Engineer: The target is nucleoredoxin from Cacopsylla melanoneura, possibly just one domain of it. The site is the edge of a sheet and the helices beside it, and the binder is a 90-residue minibinder.

Target sequence: MSINSPICTSSPKISNIDQSVELLSSVSKFDLGGRCSRNGQERITFHTLTSSCQVLGLYFSAHWCPPCKAFTPQLIETYWTLKEEGRQFEIIFISSDRSETSYQTYLNCMPWLSIPYNHSTTRSSLATLYNIQGIPSLVLLSCKEKKNSKF

Starting binder: QRRVRLKFPDPDVELGPGEITIHFHPFPFFEDEDDDERRRRIRRMVIFLIKLILDFMESEDDDDDDGPEELEELAEQFQERYREEFRRNQ

Modelled complex:
């Protein structure tokens, strides 16, 4: 029994960002896209990623999805354009693919990070959290330090 | 926690504290436009939208009074640009 107050008990309110941090922090190692410029020997965790990031994009997509296949090349060009401008913008791919093979084939074309395919609960929890009703979808999260939550 | 939903023809944009959700639907089909022109148009819109949002999210303004007004300005800028890119080609 929690003894925070003898009269009433208040439940903590957890924002979408706080829940995202919890879910993303549970990923021990992100997968690298096939076009990622990061050192493949370096282990990338959520903490490592956010130390160099002002805006984080959660990209919900799948290889079987024709609108996604049309959009992904545009997002790739945007990503590199922003990187060349020095913007601290990172993307994590969240797959709705139906097999590991489809996931890996699609990821091989991407320059960013991804939640591993076998973390299906994490992927589905994030989709539910942001009410993703269709793909492609992109959620942009501020990593700005306002001292409210680690991002 | 309040969310502001902005009605755009496409994409749908949902604004909230510290987060912006963008649902990209297929861009309007232009029967006379070749694939290269369509790709260039989509790229311009995606770059514009993401840059606009990054500028908004990277703002150093700590003034609480300006938050909702800035979101409305962001929506107006995006909607104006969207109409220019797609209305002219209908």

How do they meet?

Analyst: All structures and outcomes here are computed, so real binding may differ. The binder's second strand and flanking loops form backbone hydrogen bonds with target Pro136, Leu138, Leu140 and Ser142. Its first helix covers a largely hydrophobic surface including target Val55, Phe71, Leu82 and Phe89, and forms salt bridges with Glu85 and Arg87.

Engineer: In the binder, what happens with glycine 18 to arginine and glutamate 60 to tyrosine?

Analyst: Computed binding hardly moves, so the starting design remains the current lead. Arg18 keeps the backbone bond to target Ser142, adding contact with Ile17 and a salt bridge to Glu145. Tyr60, like the glutamate, only grazes target Lys144. Exposed salt bridges compete with water, which may limit the benefit.

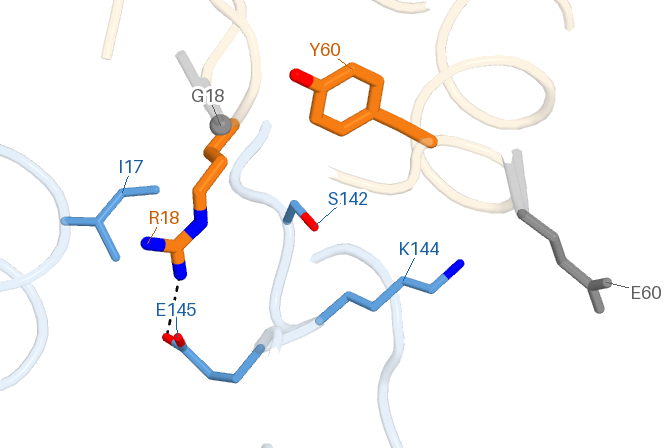
Glycine 18 to arginine and glutamate 60 to tyrosine near target Ile17, Ser142, Lys144 and Glu145, with old side chains gray, new ones orange and target residues blue. These views use one predicted model apiece and draw its polar contacts as dashes; the text counts only contacts that most of the models share.

Engineer: What about glutamate 58 to asparagine?

Analyst: Computed binding goes down. This helix residue trades a salt bridge with target Arg87 and a backbone hydrogen bond to Lys144 for a hydrogen bond to Gln54. The shorter, neutral side chain seems a poor substitute beside a positive residue.

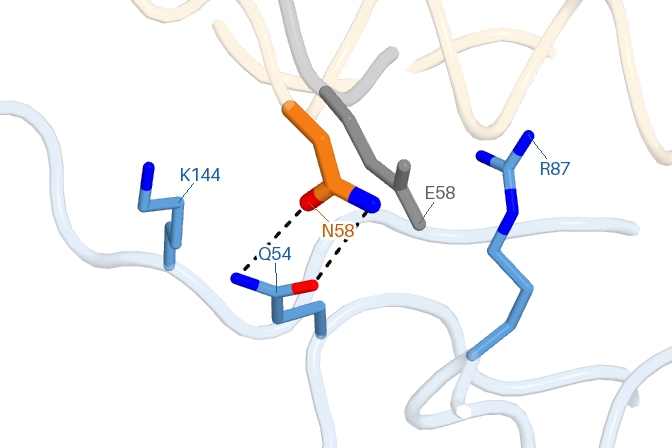
Glutamate 58 to asparagine, with target Gln54, Arg87 and Lys144.

Engineer: And arginine 39 to glutamine with aspartate 55 to proline?

Analyst: The pair lowers computed binding. Position 39 goes from brushing target Gln74 to resting against Ala70, while position 55 loses its salt bridge to Arg87. Proline also lacks the backbone hydrogen a helix needs, making it the likelier culprit, though neither mutation appears alone.

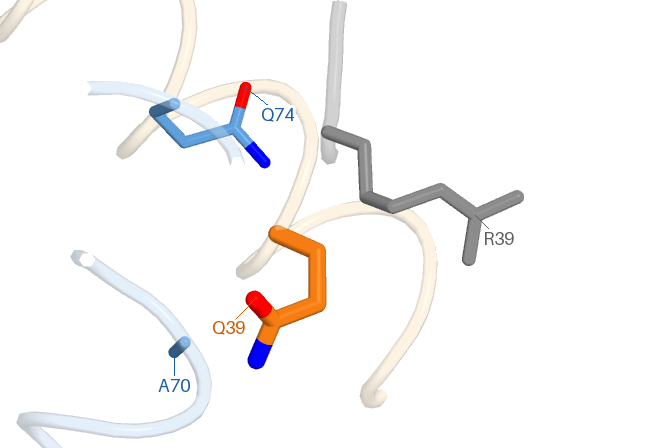
Arginine 39 to glutamine, with target Ala70 and Gln74.

Engineer: How does arginine 39 to phenylalanine with lysine 51 to glutamate fare?

Analyst: Computed binding falls sharply, leaving no reliable placement for the binder. Lys51 lies against target Leu82 and pairs with Glu85, so a glutamate there would bring like charges together. That is a plausible cause, but Phe39 may contribute.

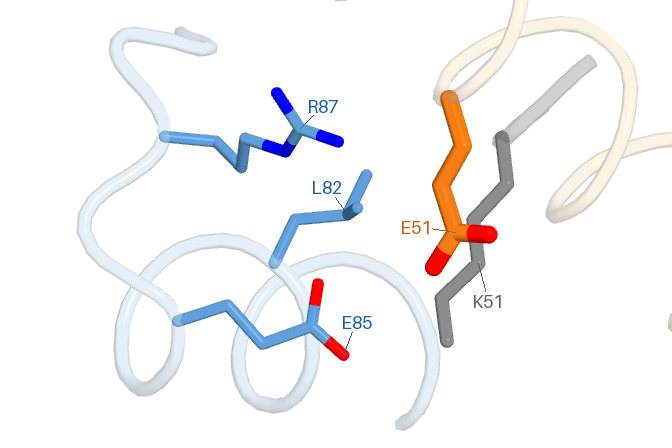
Lysine 51 to glutamate, with target Leu82, Glu85 and Arg87.

Engineer: What comes of isoleucine 22 to arginine with valine 46 to lysine?

Analyst: Computed binding goes far down, and the arrangement of the complex becomes uncertain. Binder Ile22 pairs its backbone with target Leu138, and Val46 sits against Phe71. Both mutations put charge into hydrophobic surroundings, where shedding water is probably costly.

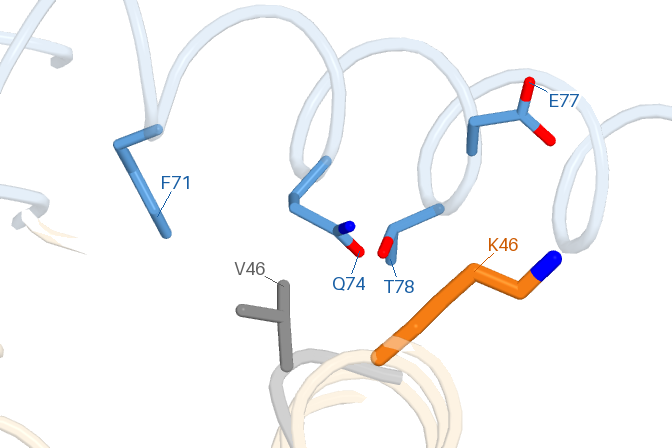
Valine 46 to lysine, with target Phe71, Gln74, Glu77 and Thr78.

Engineer: Consider isoleucine 47 to leucine with methionine 57 to phenylalanine.

Analyst: Computed binding goes up, and this variant becomes the current lead. Leu47 extends its contact from target Thr78 to Thr81 and Leu82. Phe57 meets the same target residues as methionine, Val55, Leu140, Leu141 and Ser142, perhaps filling that patch more firmly with its rigid ring. Either could account for the gain.

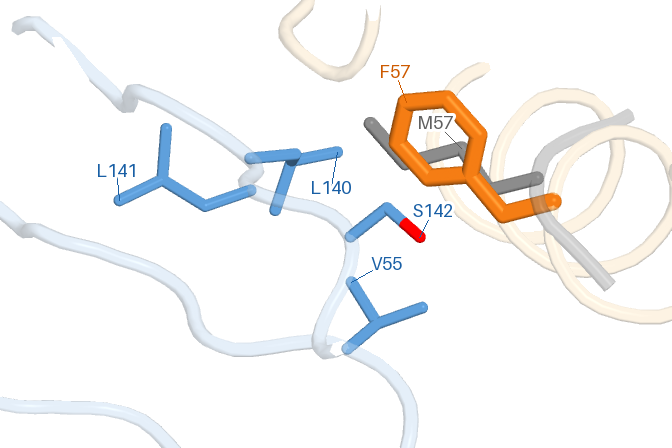
Methionine 57 to phenylalanine, with target Val55, Leu140, Leu141 and Ser142.

Engineer: From there, what about glycine 18 to tyrosine with glutamate 58 to tyrosine?

Analyst: There is a large drop in computed binding, with no trustworthy model of the complex. Tyr58 removes the charge that pairs with target Arg87, while Tyr18 adds bulk beside the backbone bond to Ser142. Arginine fits at 18 in the earlier variant, so size alone is an incomplete explanation.

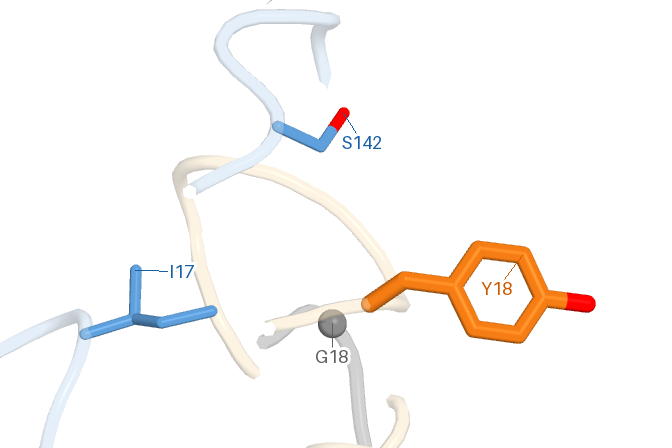
Glycine 18 to tyrosine, with target Ile17 and Ser142.

Engineer: And lysine 51 to asparagine with phenylalanine 57 to leucine?

Analyst: Computed binding declines. Asn51 hydrogen-bonds to target Arg87 but gives up Leu82 and the Glu85 salt bridge. Leu57 keeps target Val55 and Ser142 but loses Leu140 and Leu141. Both replacements may simply be too short.

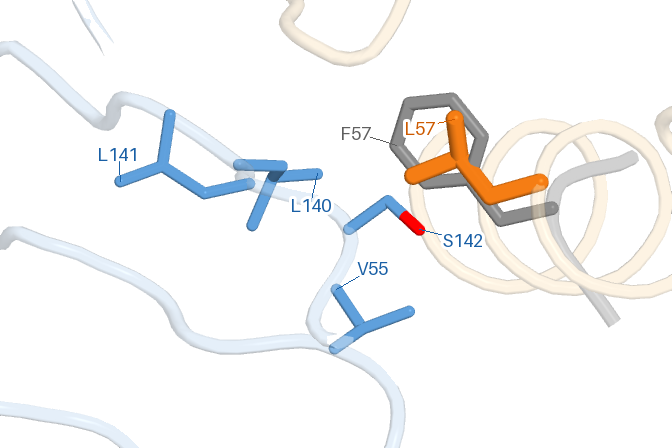
Phenylalanine 57 to leucine, with target Val55, Leu140, Leu141 and Ser142.

Engineer: What do isoleucine 20 to valine and leucine 47 to asparagine do?

Analyst: They raise computed binding, and both carry forward. Val20 preserves the backbone bond to target Leu140. Asn47 exchanges packing against target Thr78, Thr81 and Leu82 for a hydrogen bond to Thr78, whose hydroxyl suits a polar partner. Binder Glu60 also gains a backbone bond to target Lys144, so the source of the gain is unclear.

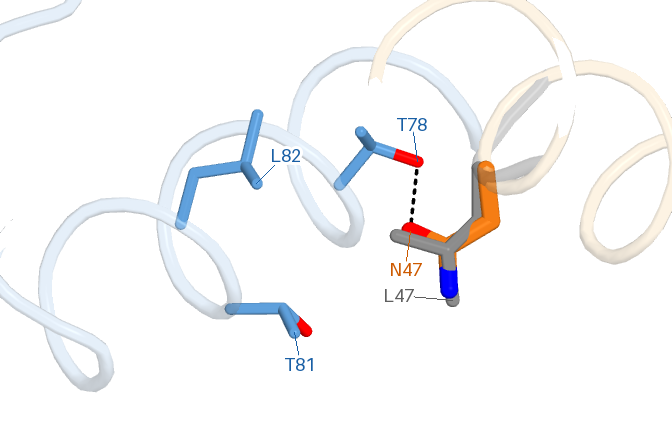
Leucine 47 to asparagine, with target Thr78, Thr81 and Leu82.

Engineer: How about phenylalanine 24 to tryptophan with phenylalanine 57 to tyrosine?

Analyst: Down goes computed binding. In the loop after the strand, Trp24 still touches target Phe71 and Pro136 but loses the backbone bond to Pro136. Tyr57 loses target Leu140 and Leu141. The larger ring and added hydroxyl may each disturb a close fit.

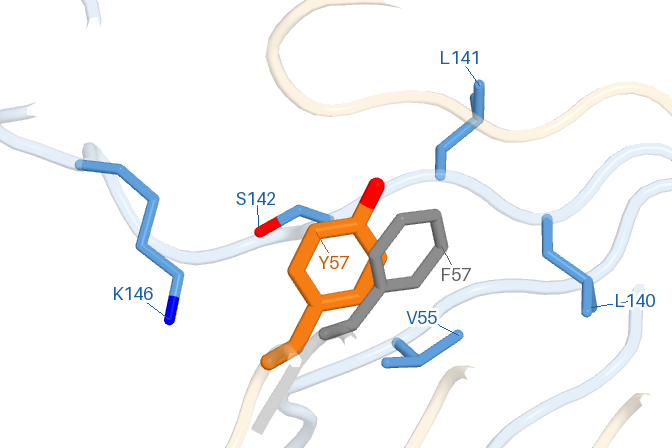
Phenylalanine 57 to tyrosine, with target Val55, Leu140, Leu141, Ser142 and Lys146.

Engineer: What happens with leucine 54 to phenylalanine?

Analyst: Computed binding rises, making this the current lead. Phe54 keeps target Val55, Arg87 and Phe89 while letting go of Leu82, and binder Ile50 gains target Leu140. An aromatic ring may suit the neighboring phenylalanine and the flat end of the arginine, enough to offset losing the salt bridge from binder Asp55 to target Arg87.

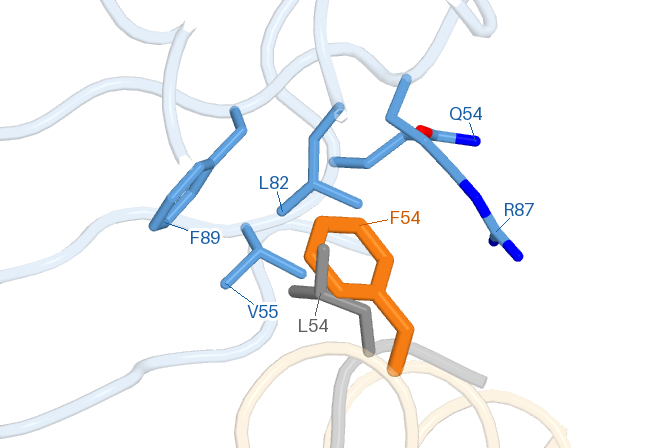
Leucine 54 to phenylalanine, with target Gln54, Val55, Leu82, Arg87 and Phe89.

Engineer: And glutamate 19 to alanine with isoleucine 53 to serine?

Analyst: Computed binding goes up, and both mutations stay. On the strand, Ala19 loses the hydrogen bond to target Asn16 and only skims Ile17, Leu140 and Leu141. On the helix, Ser53 retains just a faint contact with target Leu140. The salt bridge from binder Glu58 to target Arg87 disappears too. These contacts do not explain the gain.

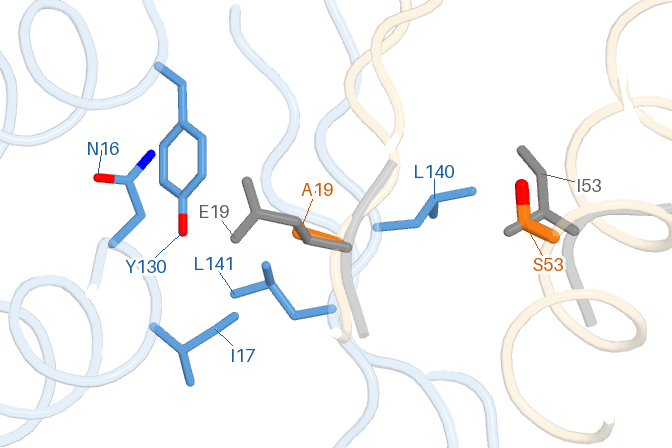
Glutamate 19 to alanine and isoleucine 53 to serine, with target Asn16, Ile17, Tyr130, Leu140 and Leu141.

Engineer: What about valine 46 to isoleucine with asparagine 47 to leucine?

Analyst: Computed binding is essentially level, so the current lead stands. Ile46 adds target Gln74 to valine's contacts with Phe71, Leu75 and Thr78. Leu47 reaches beyond target Thr78 to Thr81 and Leu82. Extra hydrophobic contact here seems to buy little.

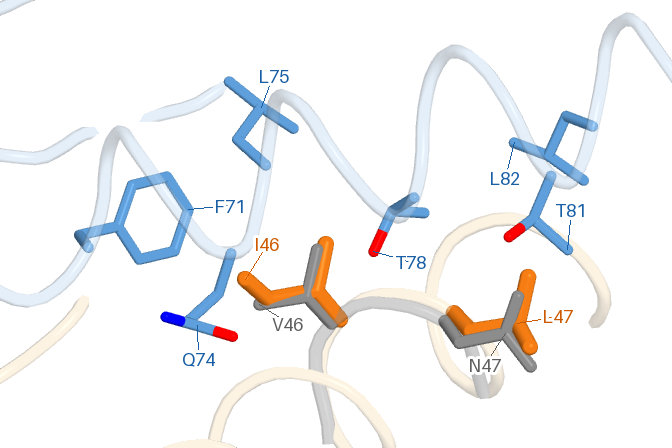
Valine 46 to isoleucine and asparagine 47 to leucine, with target Phe71, Gln74, Leu75, Thr78, Thr81 and Leu82.

Engineer: What does aspartate 61 to arginine do?

Analyst: It leaves computed binding about the same and is not kept. This loop position goes from no lasting contact to a glancing one with target Lys146, probably too peripheral for the charge reversal to matter.

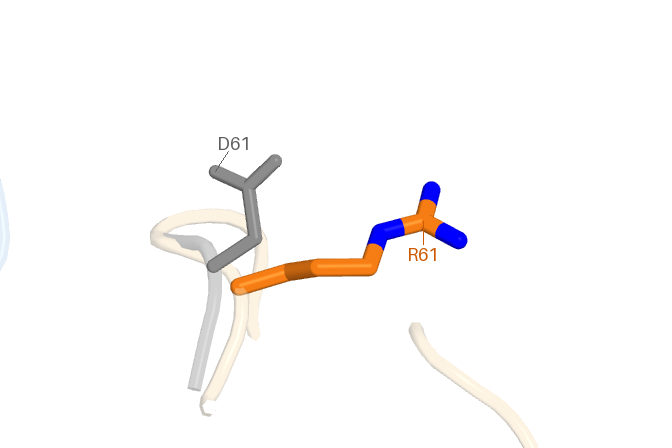
Aspartate 61 to arginine, with no target residue close enough to draw.

Engineer: And glutamate 69 to alanine?

Analyst: Computed binding holds steady, and so does the current lead. Position 69 is in the binder's second helix, where neither side chain consistently touches the target.

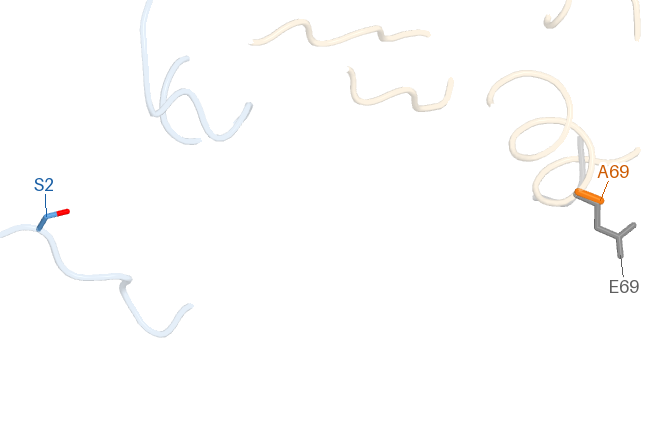
Glutamate 69 to alanine, with target Ser2.

Engineer: How does valine 46 to isoleucine fare with aspartate 61 to arginine?

Analyst: There is no appreciable change in computed binding, so neither is kept. Ile46 again adds target Gln74, and Arg61, like the aspartate, has no stable partner. Valine appears sufficient at 46.

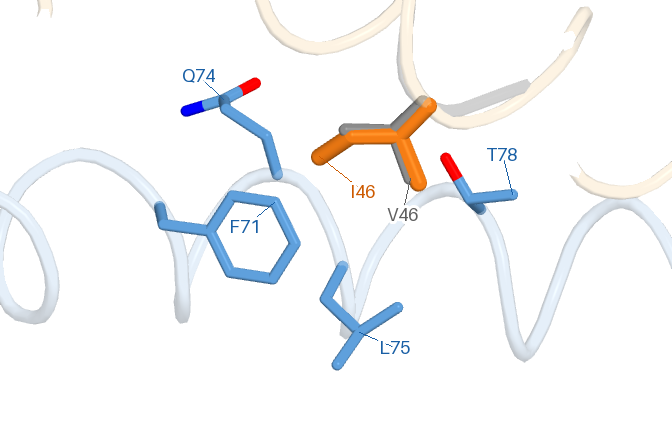
Valine 46 to isoleucine, with target Phe71, Gln74, Leu75 and Thr78.

Engineer: Which design is best overall?

Analyst: The one carrying Ala19, Val20, Asn47, Ser53, Phe54 and Phe57. Its computed binding is far above the start, and its interface is predicted with confidence.

Final binder: QRRVRLKFPDPDVELGPGAVTIHFHPFPFFEDEDDDERRRRIRRMVNFLIKLSFDFFESEDDDDDDGPEELEELAEQFQERYREEFRRNQ

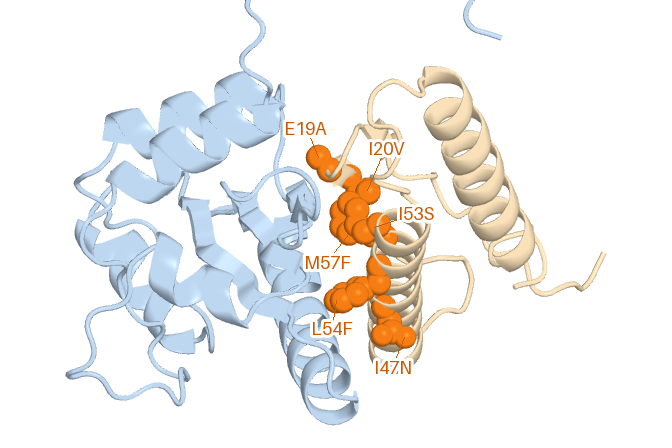
The whole final complex, with the target pale blue, the binder pale orange and side chains that differ from the start as orange spheres.

Engineer: What does this target want from a binder?

Analyst: The predictions favor backbone pairing from binder positions 18, 20, 22 and 24 to target Ser142, Leu140, Leu138 and Pro136, alongside a hydrophobic helix face. That means phenylalanine at 24 and a small hydrophobic residue at 46 against target Phe71, isoleucine at 50 over Leu138, and phenylalanine at 54 and 57 around Val55. At the rim they favor lysine at 51 for target Glu85 and keeping glutamate at 58, although its salt bridge does not persist. Position 47 accepts asparagine or leucine, and 19 and 53 can be small.

The predictions disfavor asparagine at 58. With less certainty, because these mutations come in pairs, they also argue against charge at 22 or 46, an acid at 51, proline in the first helix, tryptophan at 24, tyrosine at 18 or 58, and leucine or tyrosine at 57.